# Designing a minibinder against a DUF1659 domain-containing protein

A lone phenylalanine marks the binding site on this target, a DUF1659 domain-containing protein from Lactobacillales. It sits on a helix with acidic residues to one side, lysines to the other and a partly hydrophobic loop nearby.

Target sequence: MDEAKKLHAETSERKVKYDVALDDGKTKTYTLSKINVNLSYEDMDFLVRKIAKLQDVGEVTAIYEVQMNMIH

Starting binder: SEKELREILQKEGILVVNKMKSMTIPEMKTELEDAEKAYQEAIESGEEVLRIVAFSKFAVAVGYWALEVFRRFEAANQ

Modelled complex:
Amino acid sequence: MDEAKKLHAETSERKVKYDVALDDGKTKTYTLSKINVNLSYEDMDFLVRKIAKLQDVGEVTAIYEVQMNMIH
Amino acid sequence: SEKELREILQKEGILVVNKMKSMTIPEMKTELEDAEKAYQEAIESGEEVLRIVAFSKFAVAVGYWALEVFRRFEAANQ
Repeated sequence: MDEAKKLHAETSERKVKYDVALDDGKTKTYTLSKINVNLSYEDMDFLVRKIAKLQDVGEVTAIYEVQMNMIH
Repeated sequence: SEKELREILQKEGILVVNKMKSMTIPEMKTELEDAEKAYQEAIESGEEVLRIVAFSKFAVAVGYWALEVFRRFEAANQ
């Protein structure tokens, strides 16, 4: 059996980046590190928008997921 | 005074956490959104102390919800 030779990926780190529109029309990007790997996209959107409200930095215009997946 | 404000913030933060401990995740979202509305109203009032206190309560609620969601995903692990 070659089961030991099959490769798979496991998420080892998850980050979220988001862009906000500044008053001058420019965009600034922020990062949230160490995001739970199982967080739904709906909860991720909710979290990001509430954090942006606390930061008082502007309207969120884009949200990105960044993952590090370990292949072993 | 700064000391009095710090004591208020600590007390109010503890109250928020204790209230949210007994909630389901959807209830926590509702509580967080109510705190957000209260923060917006405090901003509109122009009263600096009210704004600072409401901001702190909103921030604690966001933090509690987020950490509890992360923790419950780990505990559920099914």

The binder lays its second and third helices against target Phe46 and its surroundings. All structures and outcomes here are predictions, with no affinity measurements behind them. Each mutant is made from and compared with the reference, meaning the best design so far.

## 1. Glu36Gln/Trp65His/Phe70His

In the starting binder, Glu36 on helix 2 forms a salt bridge with target Lys50. On helix 3, Trp65 covers target Asp43, Phe46 and Leu47, while Phe70 meets the target loop at Ile35, Asn36 and Leu39.

The modelled interaction gets much weaker, and no reliable binding pose emerges. Losing a charge pair and shrinking two hydrophobic rings could each contribute.

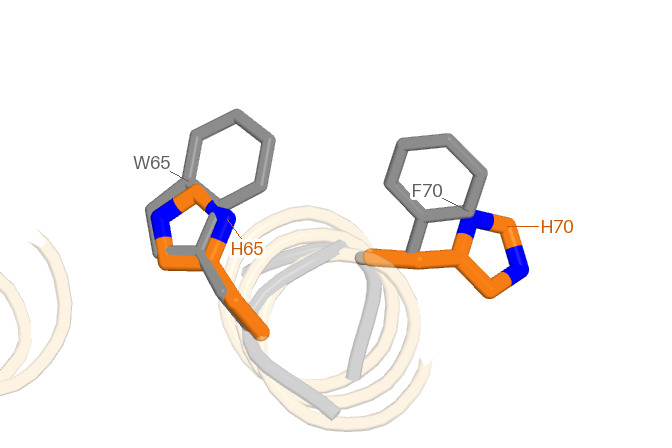
Phe70His and Trp65His, with the old binder overlaid on the new pose; close-ups show old side chains in gray, new ones in orange and any target residues in blue. Throughout, dashed lines are the polar contacts of just the one model drawn; a bond that most other predictions lack is treated as absent in the text.

## 2. Phe70Arg

This change affects only binder Phe70, which rests against the target loop and makes a backbone hydrogen bond with its Asn36.

Arginine greatly weakens the modelled interaction, leaving the binder's placement uncertain. A flexible, charged side chain probably suits target Ile35 and Leu39 poorly.

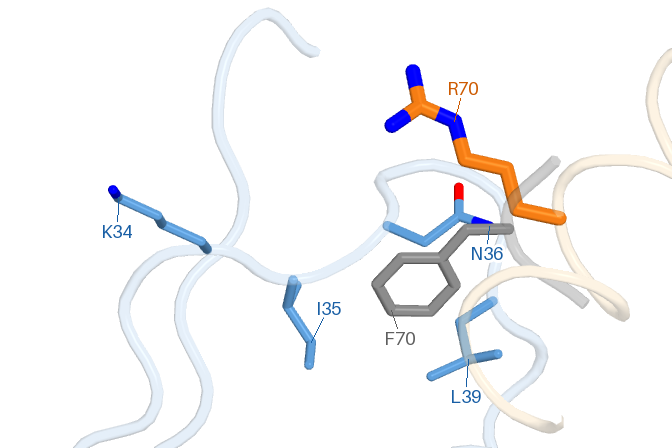
Phe70Arg beside target Lys34, Ile35, Asn36 and Leu39.

## 3. Lys29Leu

Lys29, on binder helix 2, pairs with target Asp43 and lies against target Phe46.

With leucine, the modelled interaction is far weaker and has no dependable geometry. Leucine supplies hydrocarbon but cannot form a salt bridge, which suggests that the positive charge matters.

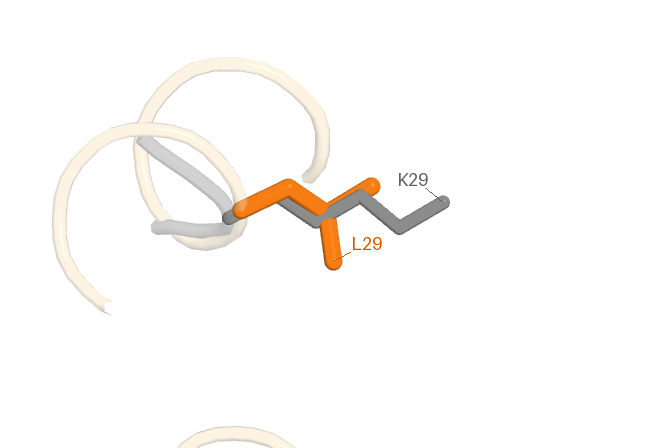
Lys29Leu, with the old binder superimposed on the new pose.

## 4. Glu33Asp/Phe55Lys

Binder Glu33 on helix 2 touches target Phe46, and Phe55 on helix 3 touches target Leu54.

The modelled interaction gets stronger, so this mutant becomes the reference. Asp33 forms a salt bridge with target Lys50, and Lys55 keeps the Leu54 contact. Binder Glu36, Tyr39 and Gln40 gain packing against target Lys53, while Phe70 and Phe73 lose theirs against target Leu39. The shorter acid may place its charge better, though either change could supply the gain.

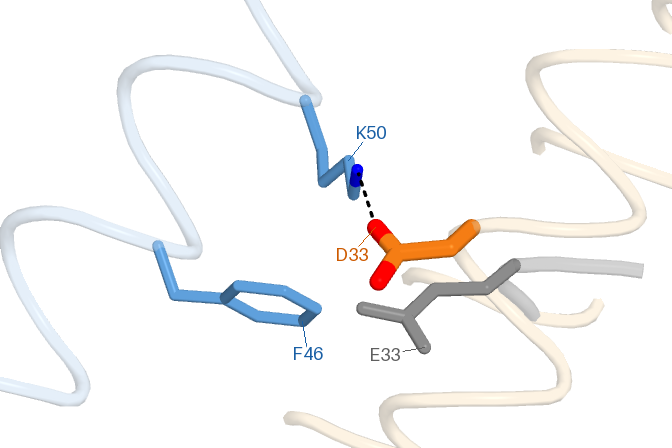
Glu33Asp with target Phe46 and Lys50.

## 5. Asp33Trp/Lys55Tyr/Trp65Lys

In the reference, Asp33 pairs with target Lys50, Lys55 leans on target Leu54, and Trp65 spans target Asp43, Phe46 and Leu47.

Together these changes make the modelled interaction much weaker, with no trustworthy pose. Likely costs are the missing salt bridge and a charge where tryptophan covered hydrophobic surface.

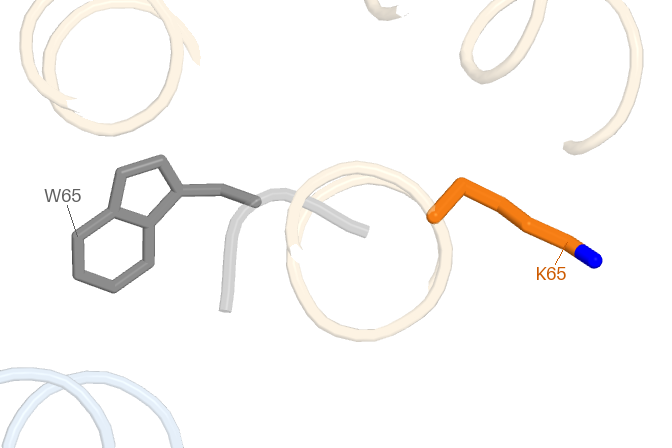
Trp65Lys, with the old binder overlaid on the new pose.

## 6. Asp33Glu/Ala59Thr

Binder Asp33, a partner of target Lys50, returns to glutamate. Ala59, on helix 3 against target Leu54, becomes threonine.

The result is a far weaker modelled interaction. Glu33 touches target Phe46 but makes no bridge to Lys50, and Thr59 still meets Leu54. Binder Lys29 loses a salt bridge to target Glu42, and Tyr39 and Gln40 stop packing against target Lys53. The longer acid, the branched threonine or both may shift the helices.

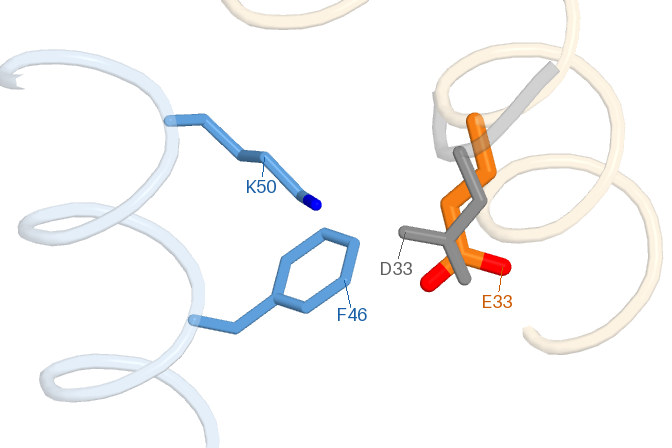
Asp33Glu near target Phe46 and Lys50.

## 7. Leu32Ala

Leu32, on binder helix 2, sits against target Phe46 and Lys50.

Trimming it strengthens the modelled interaction, and alanine is carried forward. Ala32 keeps only the Phe46 contact, but binder Lys55 gains a hydrogen bond to the backbone of target Leu54 and a salt bridge with target Asp56. Binder Phe70 also regains target Leu39. The smaller side chain probably lets the binder settle better, trading a local contact for others at both ends of the site.

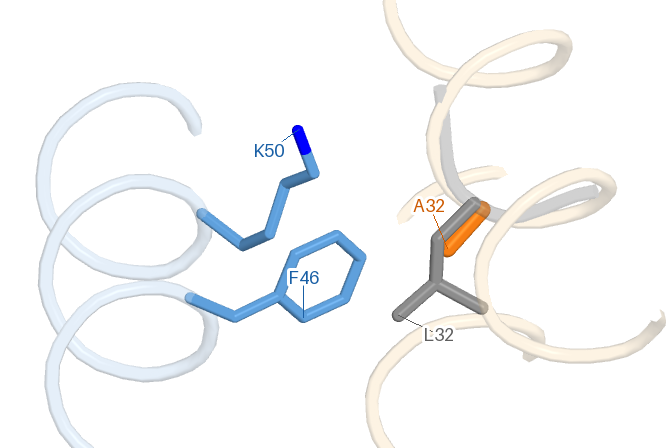
Leu32Ala facing target Phe46 and Lys50.

## 8. Ile43Lys/Leu50Lys/Phe73His

Binder Ile43 on helix 2 only grazes target Lys53 and Asp56. On helix 3, Leu50 has no lasting target contact, while Phe73 lies on target Asn36, Asn38 and Leu39.

The modelled interaction is essentially unchanged, and the reference stays. Binder Lys43 pairs with target Asp56, His73 hydrogen-bonds to the backbone of target Asn38, and binder position 50 remains unengaged. Some helix 2 packing against target Phe46, Lys50 and Lys53 disappears, perhaps offsetting the polar gains.

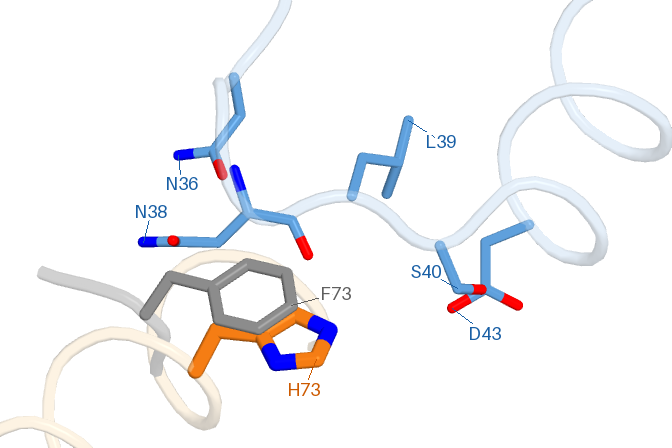
Phe73His among target Asn36, Asn38, Leu39, Ser40 and Asp43.

## 9. Glu36Lys/Phe58Glu/Phe73Met

Binder Glu36 pairs with target Lys50 and touches Lys53. Phe58, on helix 3, covers both lysines and target Leu54, while Phe73 meets the target loop.

The modelled interaction weakens sharply, and the binder finds no convincing position. Lys36 plausibly repels the target lysines, and Glu58 gives up a broad packing surface. The methionine's effect cannot be separated out.

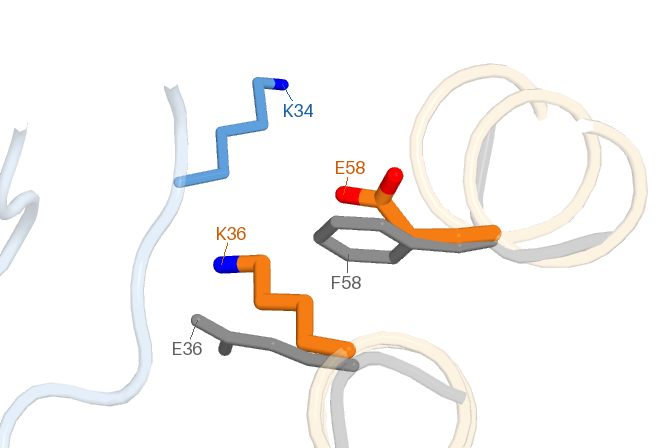
Phe58Glu and Glu36Lys with target Lys34, the old binder overlaid on the new pose.

## 10. Ala32Leu/Glu36Val

Both changes lie on binder helix 2, where Ala32 touches target Phe46 and Glu36 engages target Lys50 and Lys53.

A much weaker modelled interaction follows, without a reliable pose. Earlier references dock with Leu32 present, so suspicion falls mainly on losing the Glu36 salt bridge, although the restored bulk may add to the cost.

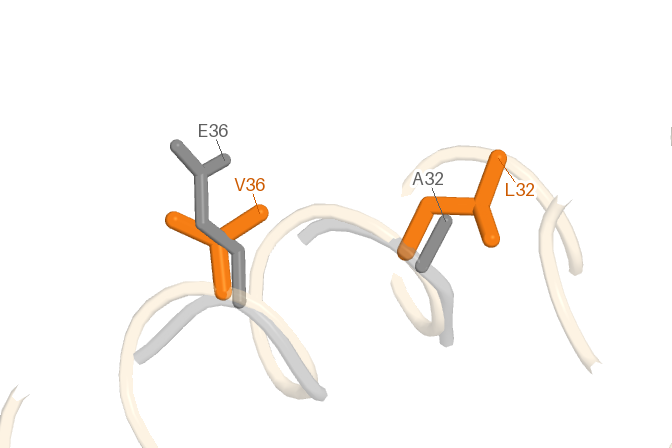
Glu36Val and Ala32Leu, with the old binder superimposed on the new pose.

## 11. Lys29Arg/Gln40Ser/Phe70Ile

Binder Lys29 bridges target Glu42 and Asp43, Gln40 on helix 2 hydrogen-bonds to target Lys53, and Phe70 contacts target Asn36 and Leu39.

The modelled interaction holds about level, so the reference is retained. Arg29 keeps the Asp43 bridge, Ser40 keeps the hydrogen bond, and Ile70 still touches Asn36, though binder positions 70 and 73 lose some loop packing. Each replacement preserves its position's general chemistry, which may explain the tolerance.

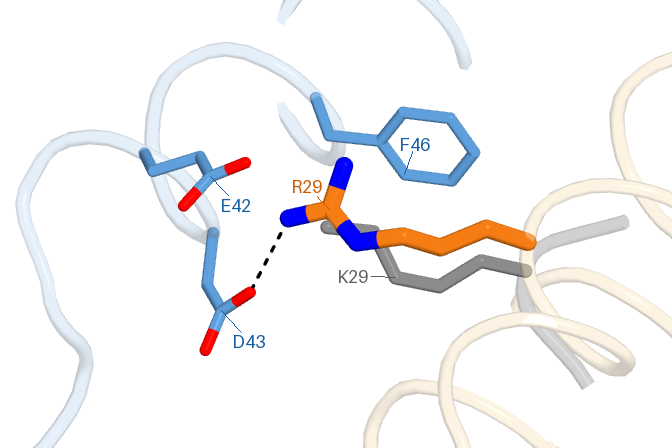
Lys29Arg beside target Glu42, Asp43 and Phe46.

## 12. Lys55Asn/Phe58Arg/Val62Lys

Along binder helix 3, Lys55 engages target Leu54 and Asp56, Phe58 covers target Lys50, Lys53 and Leu54, and Val62 touches that same Lys50.

This combination leaves the modelled interaction far weaker and the pose unresolved. Placing positive charges opposite the target lysines is probably unfavorable, and asparagine cannot preserve the salt bridge to Asp56.

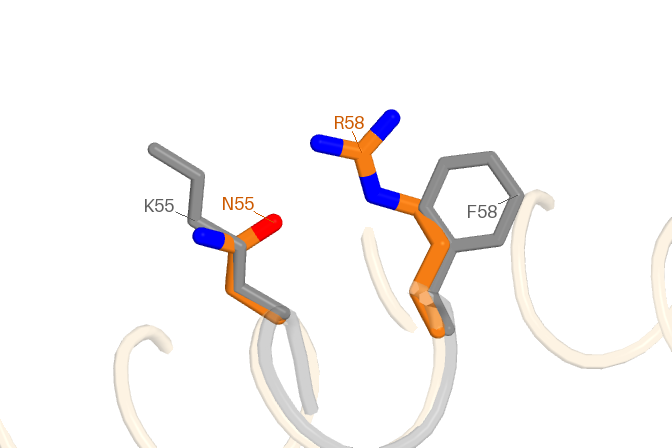
Phe58Arg and Lys55Asn, with the old binder overlaid on the new pose.

## 13. Phe58Gln/Phe73Tyr

Binder Phe58 lies across target Lys50, Lys53 and Leu54, and Phe73 across target Asn36, Asn38 and Leu39.

The modelled interaction becomes much weaker, with no pose firm enough to read contacts from. Glutamine may cover the hydrocarbon stems of the lysines poorly, or the tyrosine hydroxyl may fit badly against the loop.

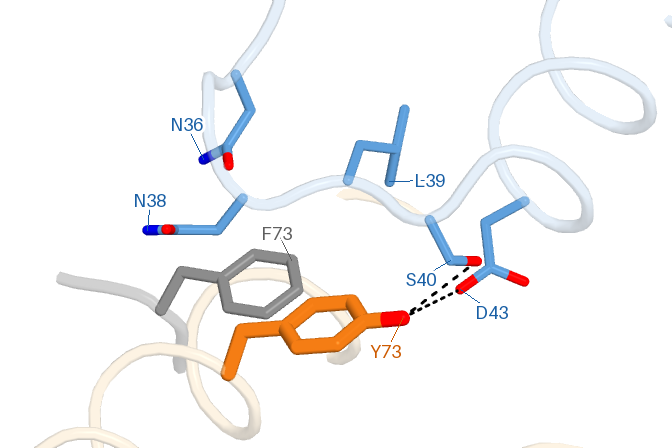
Phe73Tyr near target Asn36, Asn38, Leu39, Ser40 and Asp43.

## 14. Phe58Tyr/Val69Leu/Phe73Leu

Binder Phe58 faces the target helix and Phe73 the target loop. Between them on helix 3, Val69 only brushes target Leu39 and Asp43.

Here the modelled interaction gets stronger, and all three changes enter the reference. Tyr58 keeps the ring's packing and adds a hydrogen bond to the backbone of target Lys50. Leu69 reaches Leu39 and Asp43, Leu73 preserves the loop contacts, and binder Asn77 gains a hydrogen bond to target Asn38. Fuller packing and added hydrogen bonds probably help, but no single change can take the credit.

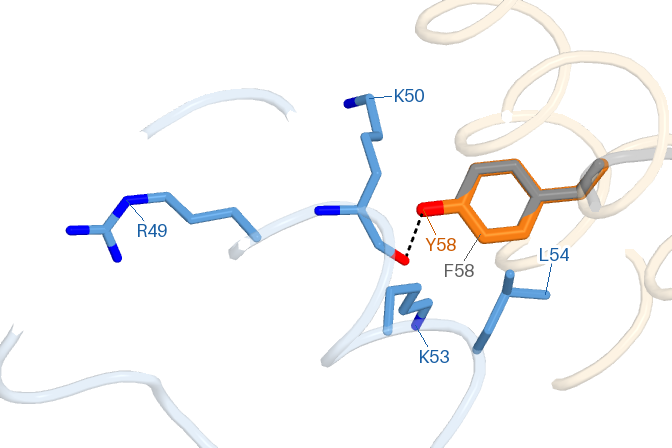
Phe58Tyr with target Arg49, Lys50, Lys53 and Leu54.

## 15. Met28Leu/Lys29Glu/Glu31Ala

On binder helix 2, Met28 and Glu31 make no persistent target contact, whereas Lys29 pairs with target Glu42 and Asp43 and touches Phe46.

The modelled interaction gets weaker. Glu29 still touches Phe46 but brings a negative charge close to Asp43. Since Leu28 and Ala31 stay out of the interface, the charge reversal is the likeliest cause.

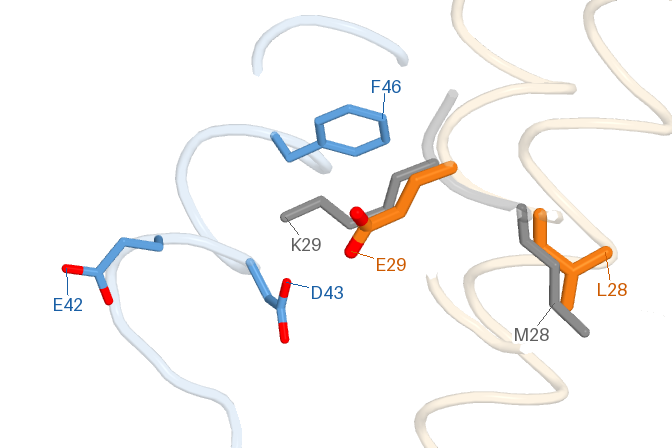
Lys29Glu and Met28Leu with target Glu42, Asp43 and Phe46.

## 16. Lys29Glu/Trp65Phe/Leu73Gln

Binder Lys29 bridges the target's acidic pair, Trp65 covers target Asp43, Phe46 and Leu47, and Leu73 meets target Asn36, Asn38 and Leu39.

This mutant's modelled interaction is far weaker. Glu29 again sits near Asp43, Phe65 no longer reaches that residue, and Gln73 loses Asn36. Binder Ala66 picks up target Leu47, but Tyr39 loses its hydrogen bond and Lys55 its salt bridge to target Asp56. Reduced packing probably compounds the repulsion.

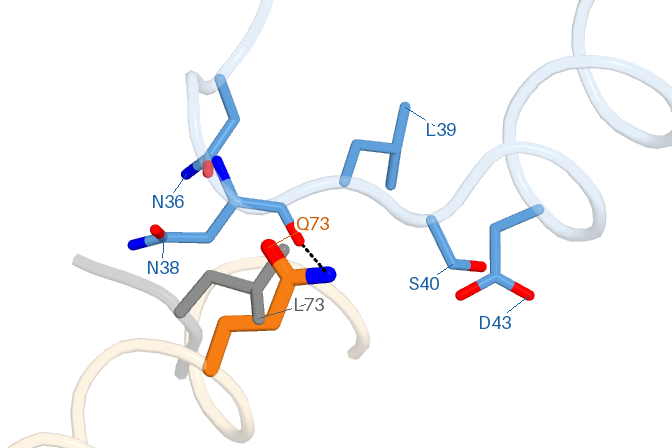
Leu73Gln beside target Asn36, Asn38, Leu39, Ser40 and Asp43.

## 17. Lys55His/Phe70Val/Leu73Tyr

At one end of the interface, binder Lys55 holds target Leu54 and Asp56. At the other, Phe70 and Leu73 together cover target Ile35, Asn36, Asn38 and Leu39.

The changes greatly weaken the modelled interaction, and the docking becomes uncertain. Mostly neutral histidine is a poor salt-bridge partner, valine may be too short, and tyrosine may crowd the loop.

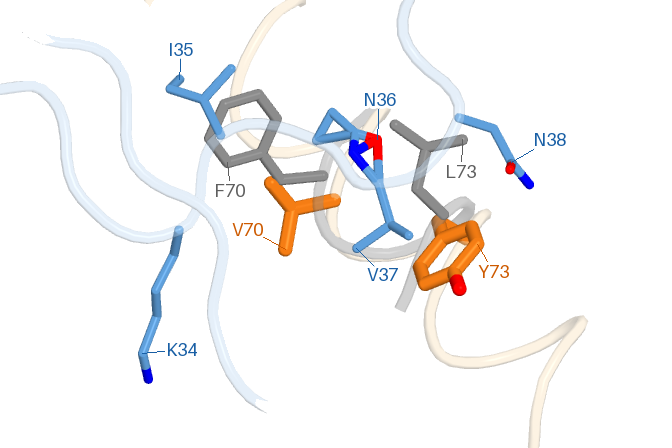
Phe70Val and Leu73Tyr with target Lys34 through Asn38, the old binder overlaid on the new pose.

## 18. Tyr39Phe

Tyr39, on binder helix 2, rests on target Lys53 and hydrogen-bonds to target Asp56.

Removing its hydroxyl leaves the modelled interaction about the same, and the reference keeps tyrosine. Phe39 retains the Lys53 contact, while the hydrogen bond and binder Lys55's salt bridge to Asp56 both disappear. These links to Asp56 therefore seem to contribute little.

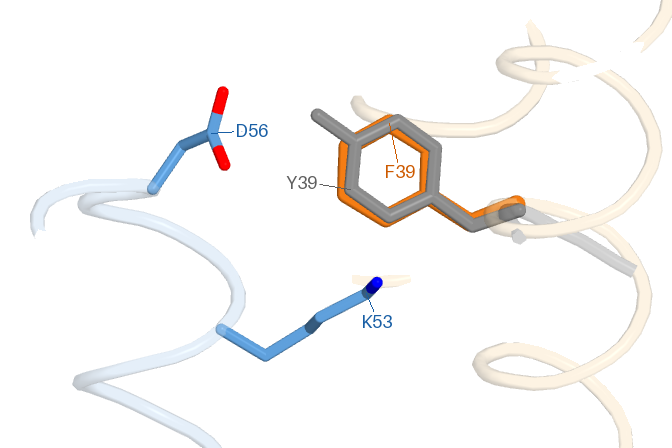
Tyr39Phe with target Lys53 and Asp56.

## What this target wants from a binder

The best design is mutant 14, which carries Leu32Ala/Glu33Asp/Phe55Lys/Phe58Tyr/Val69Leu/Phe73Leu. Its modelled interaction is much stronger than the starting binder's, and its interface is confidently predicted.

Final binder: SEKELREILQKEGILVVNKMKSMTIPEMKTEADDAEKAYQEAIESGEEVLRIVAKSKYAVAVGYWALELFRRLEAANQ

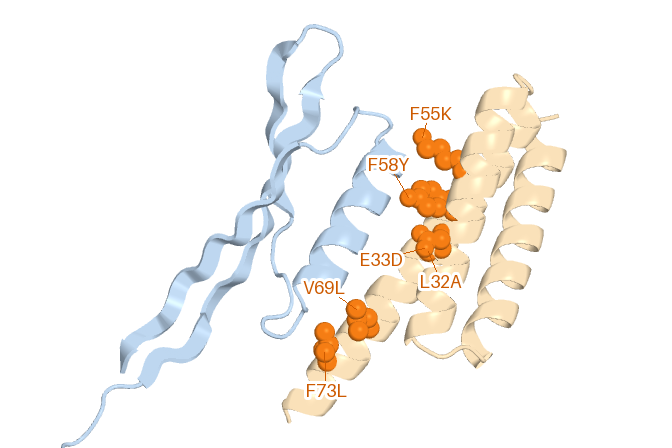
The final complex, with the target in pale blue, the binder in pale orange and side chains that differ from the start as orange spheres.

On binder helix 2, the predictions favor complementary charges: lysine or arginine at 29 facing target Glu42 and Asp43, and Asp33 and Glu36 facing target Lys50. At binder position 32, beside target Phe46, they prefer a small alanine to leucine.

On helix 3, they favor mostly hydrophobic coverage. That means an aromatic ring at 58 over target Lys50, Lys53 and Leu54, compact Ala59 and Val62 alongside, and Trp65 over target Phe46 and Leu47. Binder Leu69, Phe70 and Leu73 cover the target loop, while Lys55 suits the opposite edge. Many of these preferences rest on combined changes, so the evidence is clearest at binder positions 29, 32 and 70.

The predictions argue against removing the binder's positive charge at 29 or its acid at 36, and against placing charges at 58, 62, 65 or 70. Tyrosine at 73 is suspect, though never tried alone. Extra polar links to target Asp56 appear to offer little, so the central charge pairs and hydrophobic packing come first.